The nanobody covers a mostly helical patch on the N-terminal SAM-like domain of a Streptococcus phage integrase, where acidic side chains lie among leucines beside a short loop. Nobody has measured binding here: every structure and outcome comes from a structure prediction model.

Target sequence: MGSIKSIPSLLKRVGGSLTIICNYFRKECIMPRKRNSLKHDLFIAASKNITNNRTRTSYKRAITRFTKWAKEHNIKKKSDITEEVIQLYQLDLNDDPKQYSVATIHTYLAPICKAVDINMNID

Starting nanobody: QVQLQESGGGLVQAGGSLRLSCAAAGRKYDRYAMGWFRQAPGKEREFVGTMSVLEGDTYYADSVKGRFIISRDNAKNTVYLQMNSLKPEDTAVYYCAAAFIPRYNADEYDYWGQGTQVTVSS

Predicted starting complex, target first:
């Protein structure tokens, strides 16, 4: 579930090919760090097959808000984003002084759920 | 700013049981995952177990699985570590810690208690 720990494995959960750097002397393979931000990764995943510019702009706004919140909570990787994280974010949206409508909350949550392939009921 | 205070440590015979408590206070303390770590003399701080924020799912290190149980009392804002079938190798200072989501590494936890000593004699 949550990735995590200890000695880096040869294979990490990465949606694409891994670039593997093997240290022959130590028999370790180290994946180079991607330079893309969490915001970029989520937007690419959420906007797959979306051609409508208004929708893509709405997704970018939603993801920007989420990633600002995520950074404040030490959530740095797509693999950190579980159902619980999304539920905690929904609580943050509910606590917002702007008192967003249900429709607005859905607009903020849906791209995140799509980006990480999590199906949640948003009531 | 979450404040954590452990209690319940002490001396216990091998095979015995002990329950540690971690009282939480501060702003939005109920939005943090609570974890337990331990540190034996001369060793690095070791993950013991953690509990998720909302659903209360628990995760344990292999060395304690089946013997230790994490639970919580939301009315008292307290998380417990029930330690059963204790062994001398469980001897350590036990720490309560808080992070926004469950984590397995000590450096990923933002708030820590002072620690409580548990000593298991033969």
């Amino acid at each position: 579930m949550g990735s995590i720990k200890s000695i880096p494995s040869l294979l990490k959960r990465v949606g694409g090919s891994l670039t593997i750097i093997c240290n022959y002397f130590r028999k370790e393979c180290i994946m180079p760090r991607k330079r893309n931000s969490l915001k970029h990764d989520l937007f690419i995943a959420a906007s797959k097959n979306i051609t409508n510019n208004r929708t893509r702009t709405s997704y970018k706004r939603a993801i920007t808000r989420f990633t600002k919140w995520a950074k404040e909570h030490n959530i740095k990787k797509k693999s950190d984003i579980t159902e619980e994280v999304i539920q905690l974010y929904q609580l943050d949206l509910n606590d917002d002084p702007k008192q967003y409508s249900v429709a607005t909350i859905h607009t903020y949550l849906a791209p995140i759920c799509k980006a990480v392939d999590i199906n949640m009921n948003i009531d | 700013q979450v404040q954590l205070q452990e209690s319940g440590g002490g001396l216990v015979q091998a095979g015995g049981s002990l329950r540690l408590s971690c009282a939480a206070a501060g702003r939005k303390y109920d939005r943090y995952a609570m974890g337990w770590f331990r540190q034996a003399p001369g060793k690095e701080r070791e993950f013991v177990g953690t509990m998720s924020v909302l659903e209360g799912d628990t995760y344990y290190a292999d060395s304690v699985k089946g013997r230790f149980i994490i639970s919580r009392d939301n009315a008292k804002n307290t998380v417990y570590l029930q330690m059963n079938s204790l062994k001398p190798e469980d001897t350590a200072v036990y720490y309560c810690a808080a992070a926004f989501i469950p984590r397995y590494n000590a450096d990923e936890y933002d708030y820590w208690g002072q620690g409580t000593q548990v000593t298991v004699s033969s």

Numbering runs sequentially along each chain, without an antibody scheme. All mutations are in the binder, and each candidate is built on the running best and compared with it.

Q: In the binder's CDR3, Arg103 forms a salt bridge with target Asp80 and hydrogen-bonds to the backbone of target Asn74, while Asn105 rests against target Lys5. Is Arg103Asn/Asn105Trp predicted to favour binding?

A: No, it is strongly unfavourable, and the model cannot place the binder reliably. Asparagine lacks arginine's charge and reach, a plausible cause, though the bulky tryptophan may contribute.

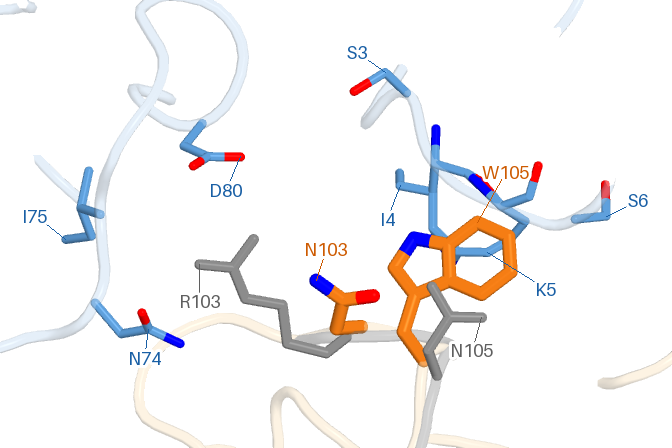
Arg103Asn/Asn105Trp near target Lys5, Asn74 and Asp80, with old side chains gray, new ones orange and target residues blue. The close-ups each come from a single predicted structure, whose polar contacts are dashed; the text goes by what most predictions agree on, which may be fewer bonds.

Q: Val53 in CDR2 lies against target Glu84 and Leu88, its backbone hydrogen-bonding to Glu84. Glu108 in CDR3 grazes target Asn74. Does Val53Ile/Glu108Leu retain, exceed or fall short of the running best's predicted binding?

A: It falls short, with no dependable pose. Isoleucine's extra carbon may crowd the target helix, but its effect cannot be separated from the leucine's.

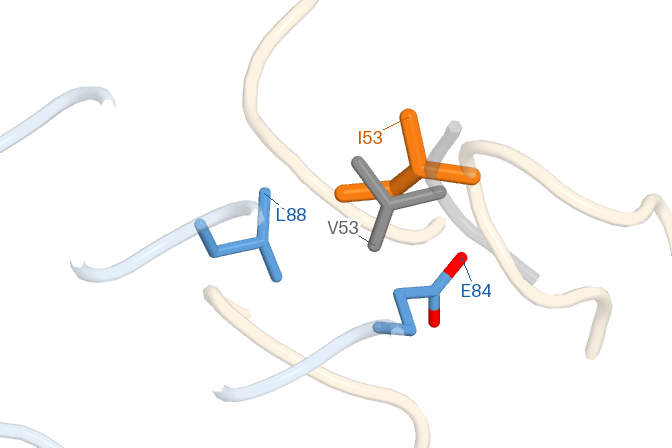
Val53Ile beside target Glu84 and Leu88.

Q: Phe100 in CDR3 nestles among target Trp69, His73, Ile75 and Leu88, while Tyr104 has no lasting contact. Would Phe100Asn/Tyr104His be expected to bind any differently?

A: Yes, more weakly, and its placement is uncertain. Asparagine probably cannot replace a flat ring against these side chains, although Tyr104 could also matter by shaping the loop.

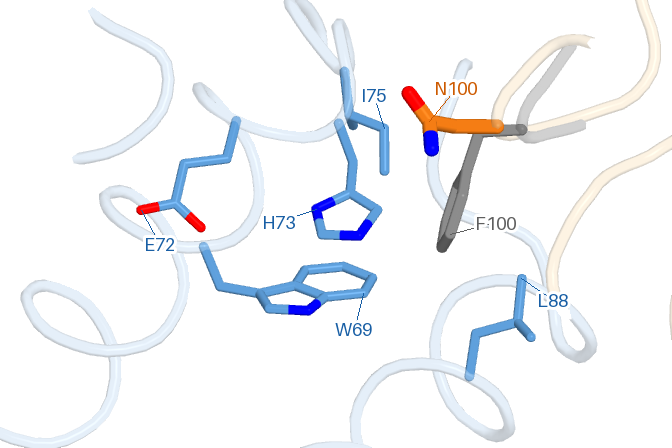
Phe100Asn with target Trp69, His73, Ile75 and Leu88.

Q: Arg31 in CDR1 leans on target Leu91 and pairs with target Asp95. Could you say whether Arg31Lys/Tyr104Gln, which also replaces the non-contacting tyrosine, helps predicted binding?

A: No, it is unfavourable, and no trustworthy pose emerges. Lysine keeps the charge but lacks arginine's broad, hydrogen-bonding tip, which may matter here. Losing Tyr104 is another possible cause.

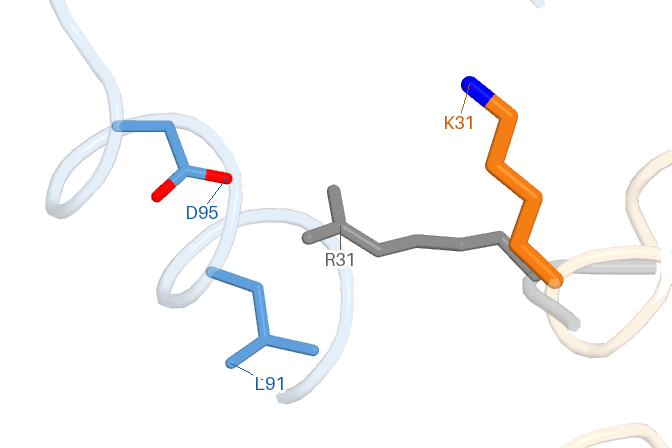
Arg31Lys near target Leu91 and Asp95.

Q: Glu55 in CDR2 only brushes target Glu84 and Gln87, and Phe100 sits against target Trp69, His73, Ile75 and Leu88. How does Glu55Arg/Phe100His compare with the running best in modelled binding?

A: It exceeds it and becomes the running best. The binder shifts: Arg55 hydrogen-bonds through its backbone to target Glu84, and His100 packs only against target His73. Binder Lys28 and Arg31 gain salt bridges to target Asp92, and binder Leu54 reaches target Leu91.

Swapping a negative charge for a positive one likely suits this acidic helix, while histidine preserves a ring that asparagine lacks. Neither mutation can be credited alone.

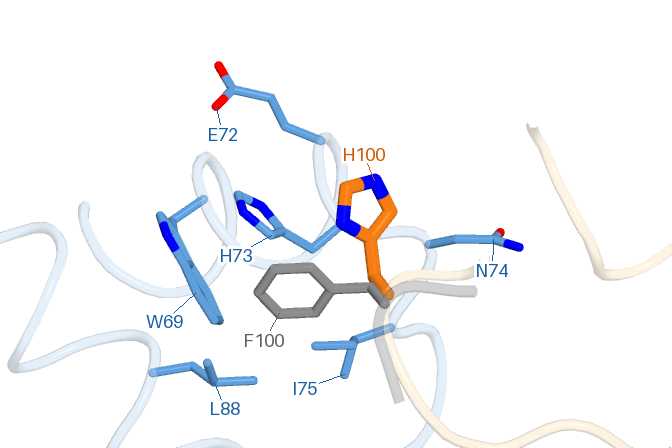
Phe100His with target Trp69, His73, Ile75 and Leu88.

Q: Ile101 in CDR3 packs against target Ile75 and Asp80, and Arg103 holds target Asn74 and Asp80. Would Ile101Glu/Arg103Gln alter predicted binding?

A: Yes, it weakens it greatly, leaving no reliable pose. Together the mutations put an acid near Asp80 and remove that residue's positive partner, so repulsion may replace attraction.

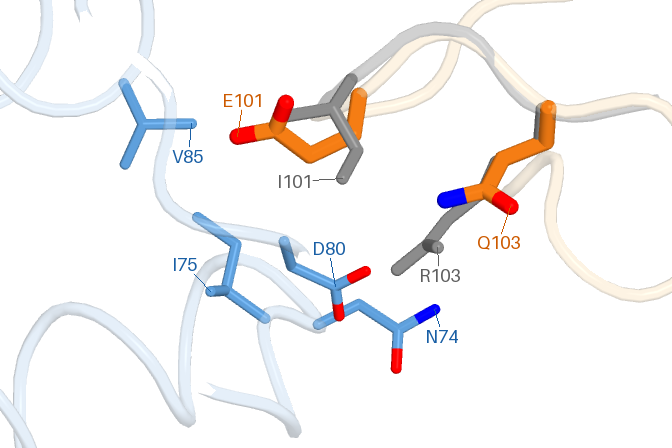
Ile101Glu/Arg103Gln near target Asn74, Ile75 and Asp80.

Q: Val53 contacts target Glu84 and Leu88, and Arg103 bonds to target Asn74 and Asp80. Is Val53Leu/Arg103Lys a favourable change in the prediction?

A: No, it is markedly unfavourable, and the binder finds no convincing position. Leucine may be too large at 53, and lysine may be unable to bridge two partners as arginine does.

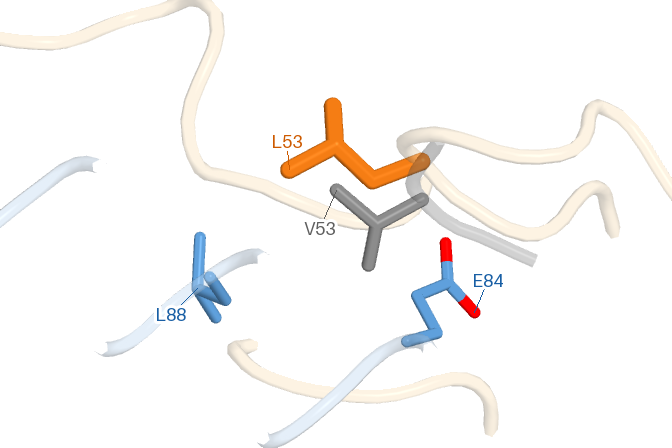
Val53Leu beside target Glu84 and Leu88.

Q: Leu54 in CDR2 lies across target Glu84, Gln87, Leu88 and Leu91, with a backbone hydrogen bond to Glu84. Ile101 meets target Ile75 and Asp80. Does Leu54Ile/Ile101Val match, beat or trail the running best in computed binding?

A: It trails far behind. Ile54 keeps the other contacts but misses Leu91, and Val101 touches only Ile75. Binder Lys28 and Arg31 lose their salt bridges to target Asp92, though Lys28 picks up target Asp95. Earlier branching at 54 and a shorter chain at 101 seem to loosen a close fit.

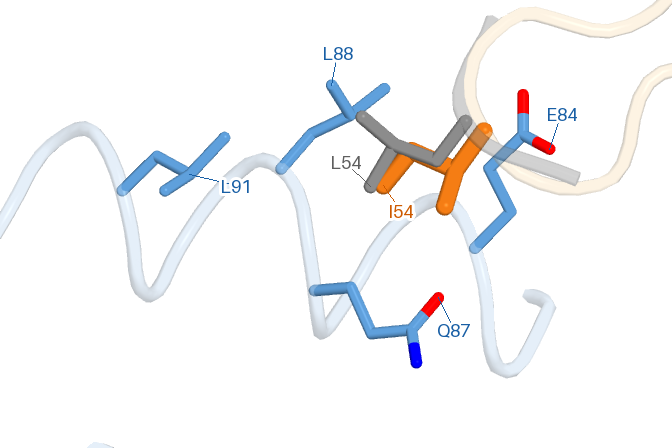
Leu54Ile against target Glu84, Gln87, Leu88 and Leu91.

Q: Tyr29 in CDR1 makes no consistent contact, and Glu108 just skims target Asn74. Would Tyr29Ala/Glu108Trp be expected to change binding?

A: Yes, it strengthens it, and both mutations are carried forward. Trp108 packs against target Asn74 and Lys76, while Ala29 stays out of contact. The broad indole ring plausibly covers this loop better than glutamate, though an indirect effect of Ala29 remains possible.

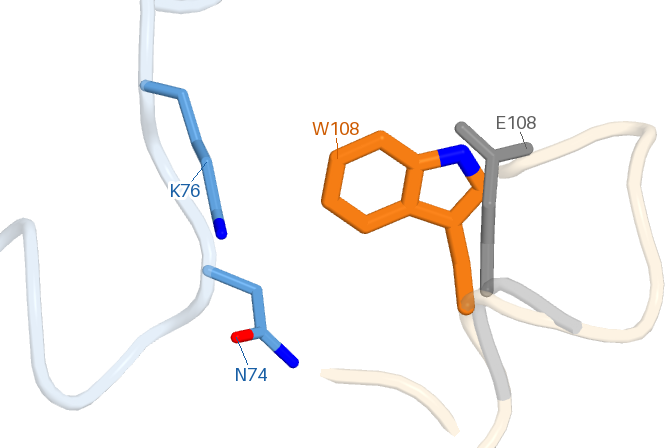
Glu108Trp beside target Asn74 and Lys76.

Q: Arg31 touches target Leu91 and pairs with Asp92 and Asp95. Ser52 in CDR2 hydrogen-bonds to target Glu84, and Leu54 spans the helix from there to Leu91. Does the model favour Arg31Lys/Ser52Gln/Leu54Tyr?

A: No, predicted binding is far poorer and the pose is unresolved. Two larger side chains may push CDR2 away from Glu84, and lysine may serve two aspartates less well than arginine.

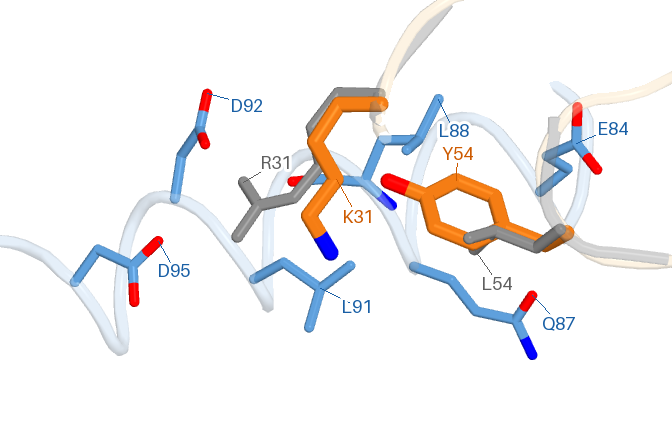
Arg31Lys and Leu54Tyr along target Glu84, Leu88, Leu91, Asp92 and Asp95.

Q: Val53 packs against target Glu84 and Leu88, and both it and Arg55 offer backbone hydrogen bonds to Glu84. Does Val53Ala/Arg55Lys retain, exceed or fall short of the running best's predicted binding?

A: It exceeds it and takes over as the running best. Both backbone bonds survive, Ala53 gives up valine's packing, and binder Arg31 now reaches target Leu88. Given the isoleucine and leucine candidates, a small residue at 53 may let the loop settle better, but Lys55 could share the credit.

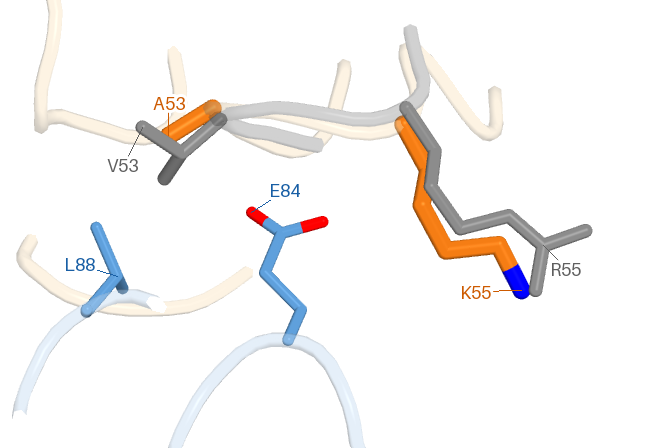
Val53Ala/Arg55Lys near target Glu84 and Leu88.

Q: Tyr32 in CDR1 and Asn105 and Asp107 in CDR3 have no steady contact with the target in the running best. Would Tyr32Arg/Asn105Asp/Asp107Glu bind any differently in the model?

A: Yes, more strongly, so all three mutations are kept. None of the new residues makes a steady contact, and a salt bridge between binder Lys28 and target Asp95 disappears. The contacts do not explain this gain.

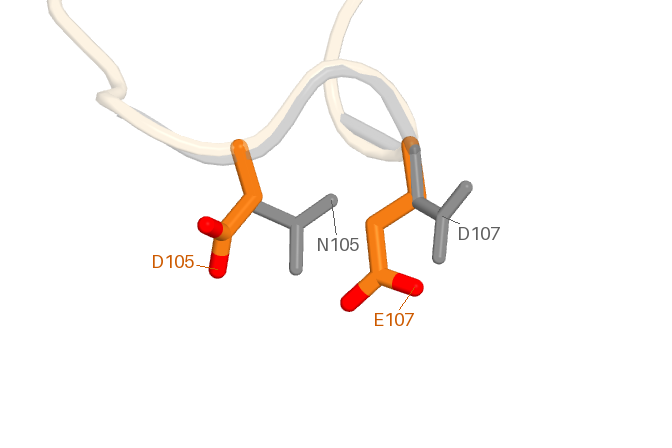
Asn105Asp and Asp107Glu, with no target residue near enough to draw.

Q: In CDR1, Lys28 pairs with target Asp92, while Arg31 pairs with Asp92 and Asp95 and rests on target Leu88 and Leu91. Is Lys28Gly/Arg31His predicted to help?

A: No, it is very unfavourable, with no credible pose. Glycine has no side chain and histidine is short and mostly neutral, so both aspartates probably lose their partners.

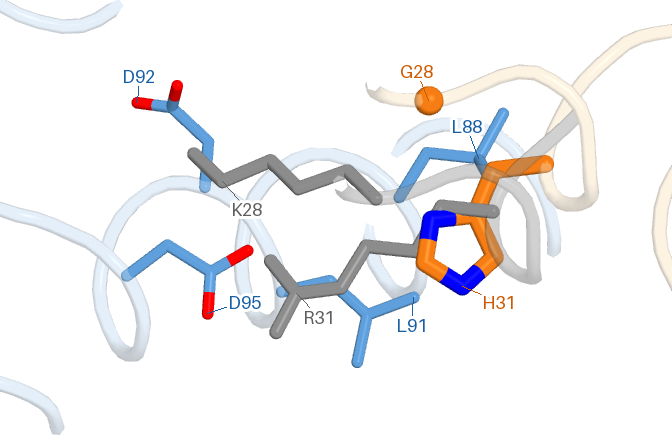
Lys28Gly/Arg31His near target Leu88, Leu91, Asp92 and Asp95.

Q: Arg103 bonds to target Asn74 and Asp80, and Trp108 covers target Asn74 and Lys76. Where does Arg103Leu/Trp108Gly stand against the running best in predicted binding?

A: It falls far short. The binder moves, leaving Leu103 in glancing contact with target Leu10 and Asn74, and Gly108 hardly reaching Asn74. Losing the salt bridge, hydrogen bond and aromatic packing together probably frees CDR3 from this loop.

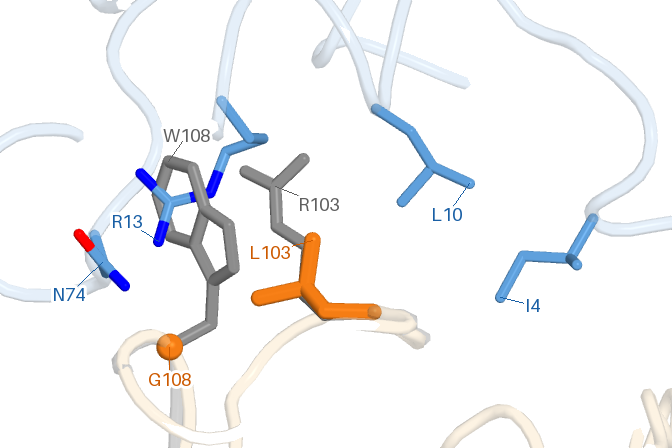
Arg103Leu/Trp108Gly near target Leu10, Arg13 and Asn74.

Q: Arg31 engages target Leu88, Leu91, Asp92 and Asp95, Ser52 bonds to target Glu84, and Arg103 holds target Asn74 and Asp80. Would Arg31Tyr/Ser52Phe/Arg103Asn change the expected binding?

A: Yes, it becomes much weaker, and the model settles on no clear pose. Each of the three loops loses a side chain that serves a target acid, which likely explains the drop without singling out one mutation.

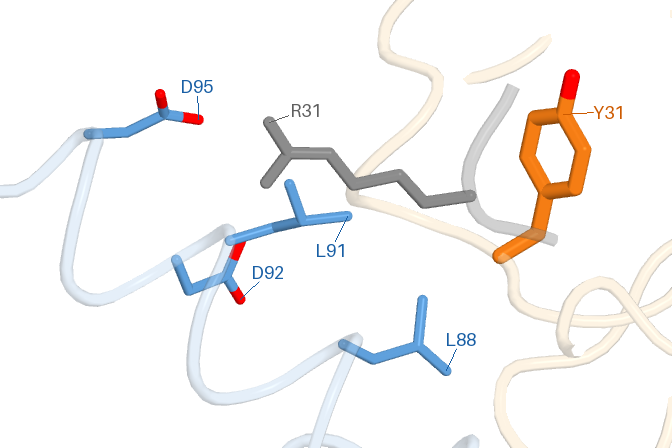
Arg31Tyr near target Leu88, Leu91, Asp92 and Asp95.

The best design overall carries Tyr29Ala/Tyr32Arg/Val53Ala/Glu55Lys/Phe100His/Asn105Asp/Asp107Glu/Glu108Trp. It is predicted to bind far better than the starting nanobody, and its interface is modelled with confidence.

Final nanobody: QVQLQESGGGLVQAGGSLRLSCAAAGRKADRRAMGWFRQAPGKEREFVGTMSALKGDTYYADSVKGRFIISRDNAKNTVYLQMNSLKPEDTAVYYCAAAHIPRYDAEWYDYWGQGTQVTVSS

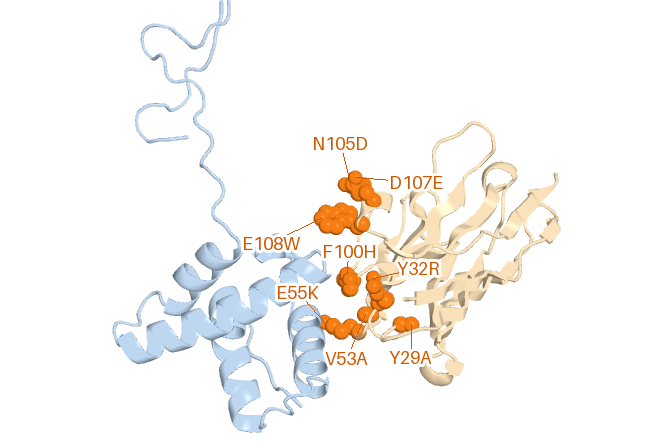
The final complex, with the target pale blue, the binder pale orange and side chains that differ from the start as orange spheres.

Q: What does this target want from a binder?

A: The predictions favour partners for its acids, supported by close packing. In CDR1, Lys28 and Arg31 answer target Asp92 and Asp95. In CDR2, Ser52 and the backbone of residues 53 to 55 hold target Glu84, with a small residue preferred at 53, leucine at 54 and a positive side chain at 55. In CDR3, Arg103 links target Asp80 and Asn74, Ile101 lies against target Ile75, and rings at 100 and 108 meet target His73 and the Asn74 to Lys76 loop.

The predictions discourage replacing Arg31 or Arg103, even with lysine, adding bulk at 52 to 54, and placing acids beside the target's own. Because every candidate combines mutations, these preferences for individual positions remain inferences.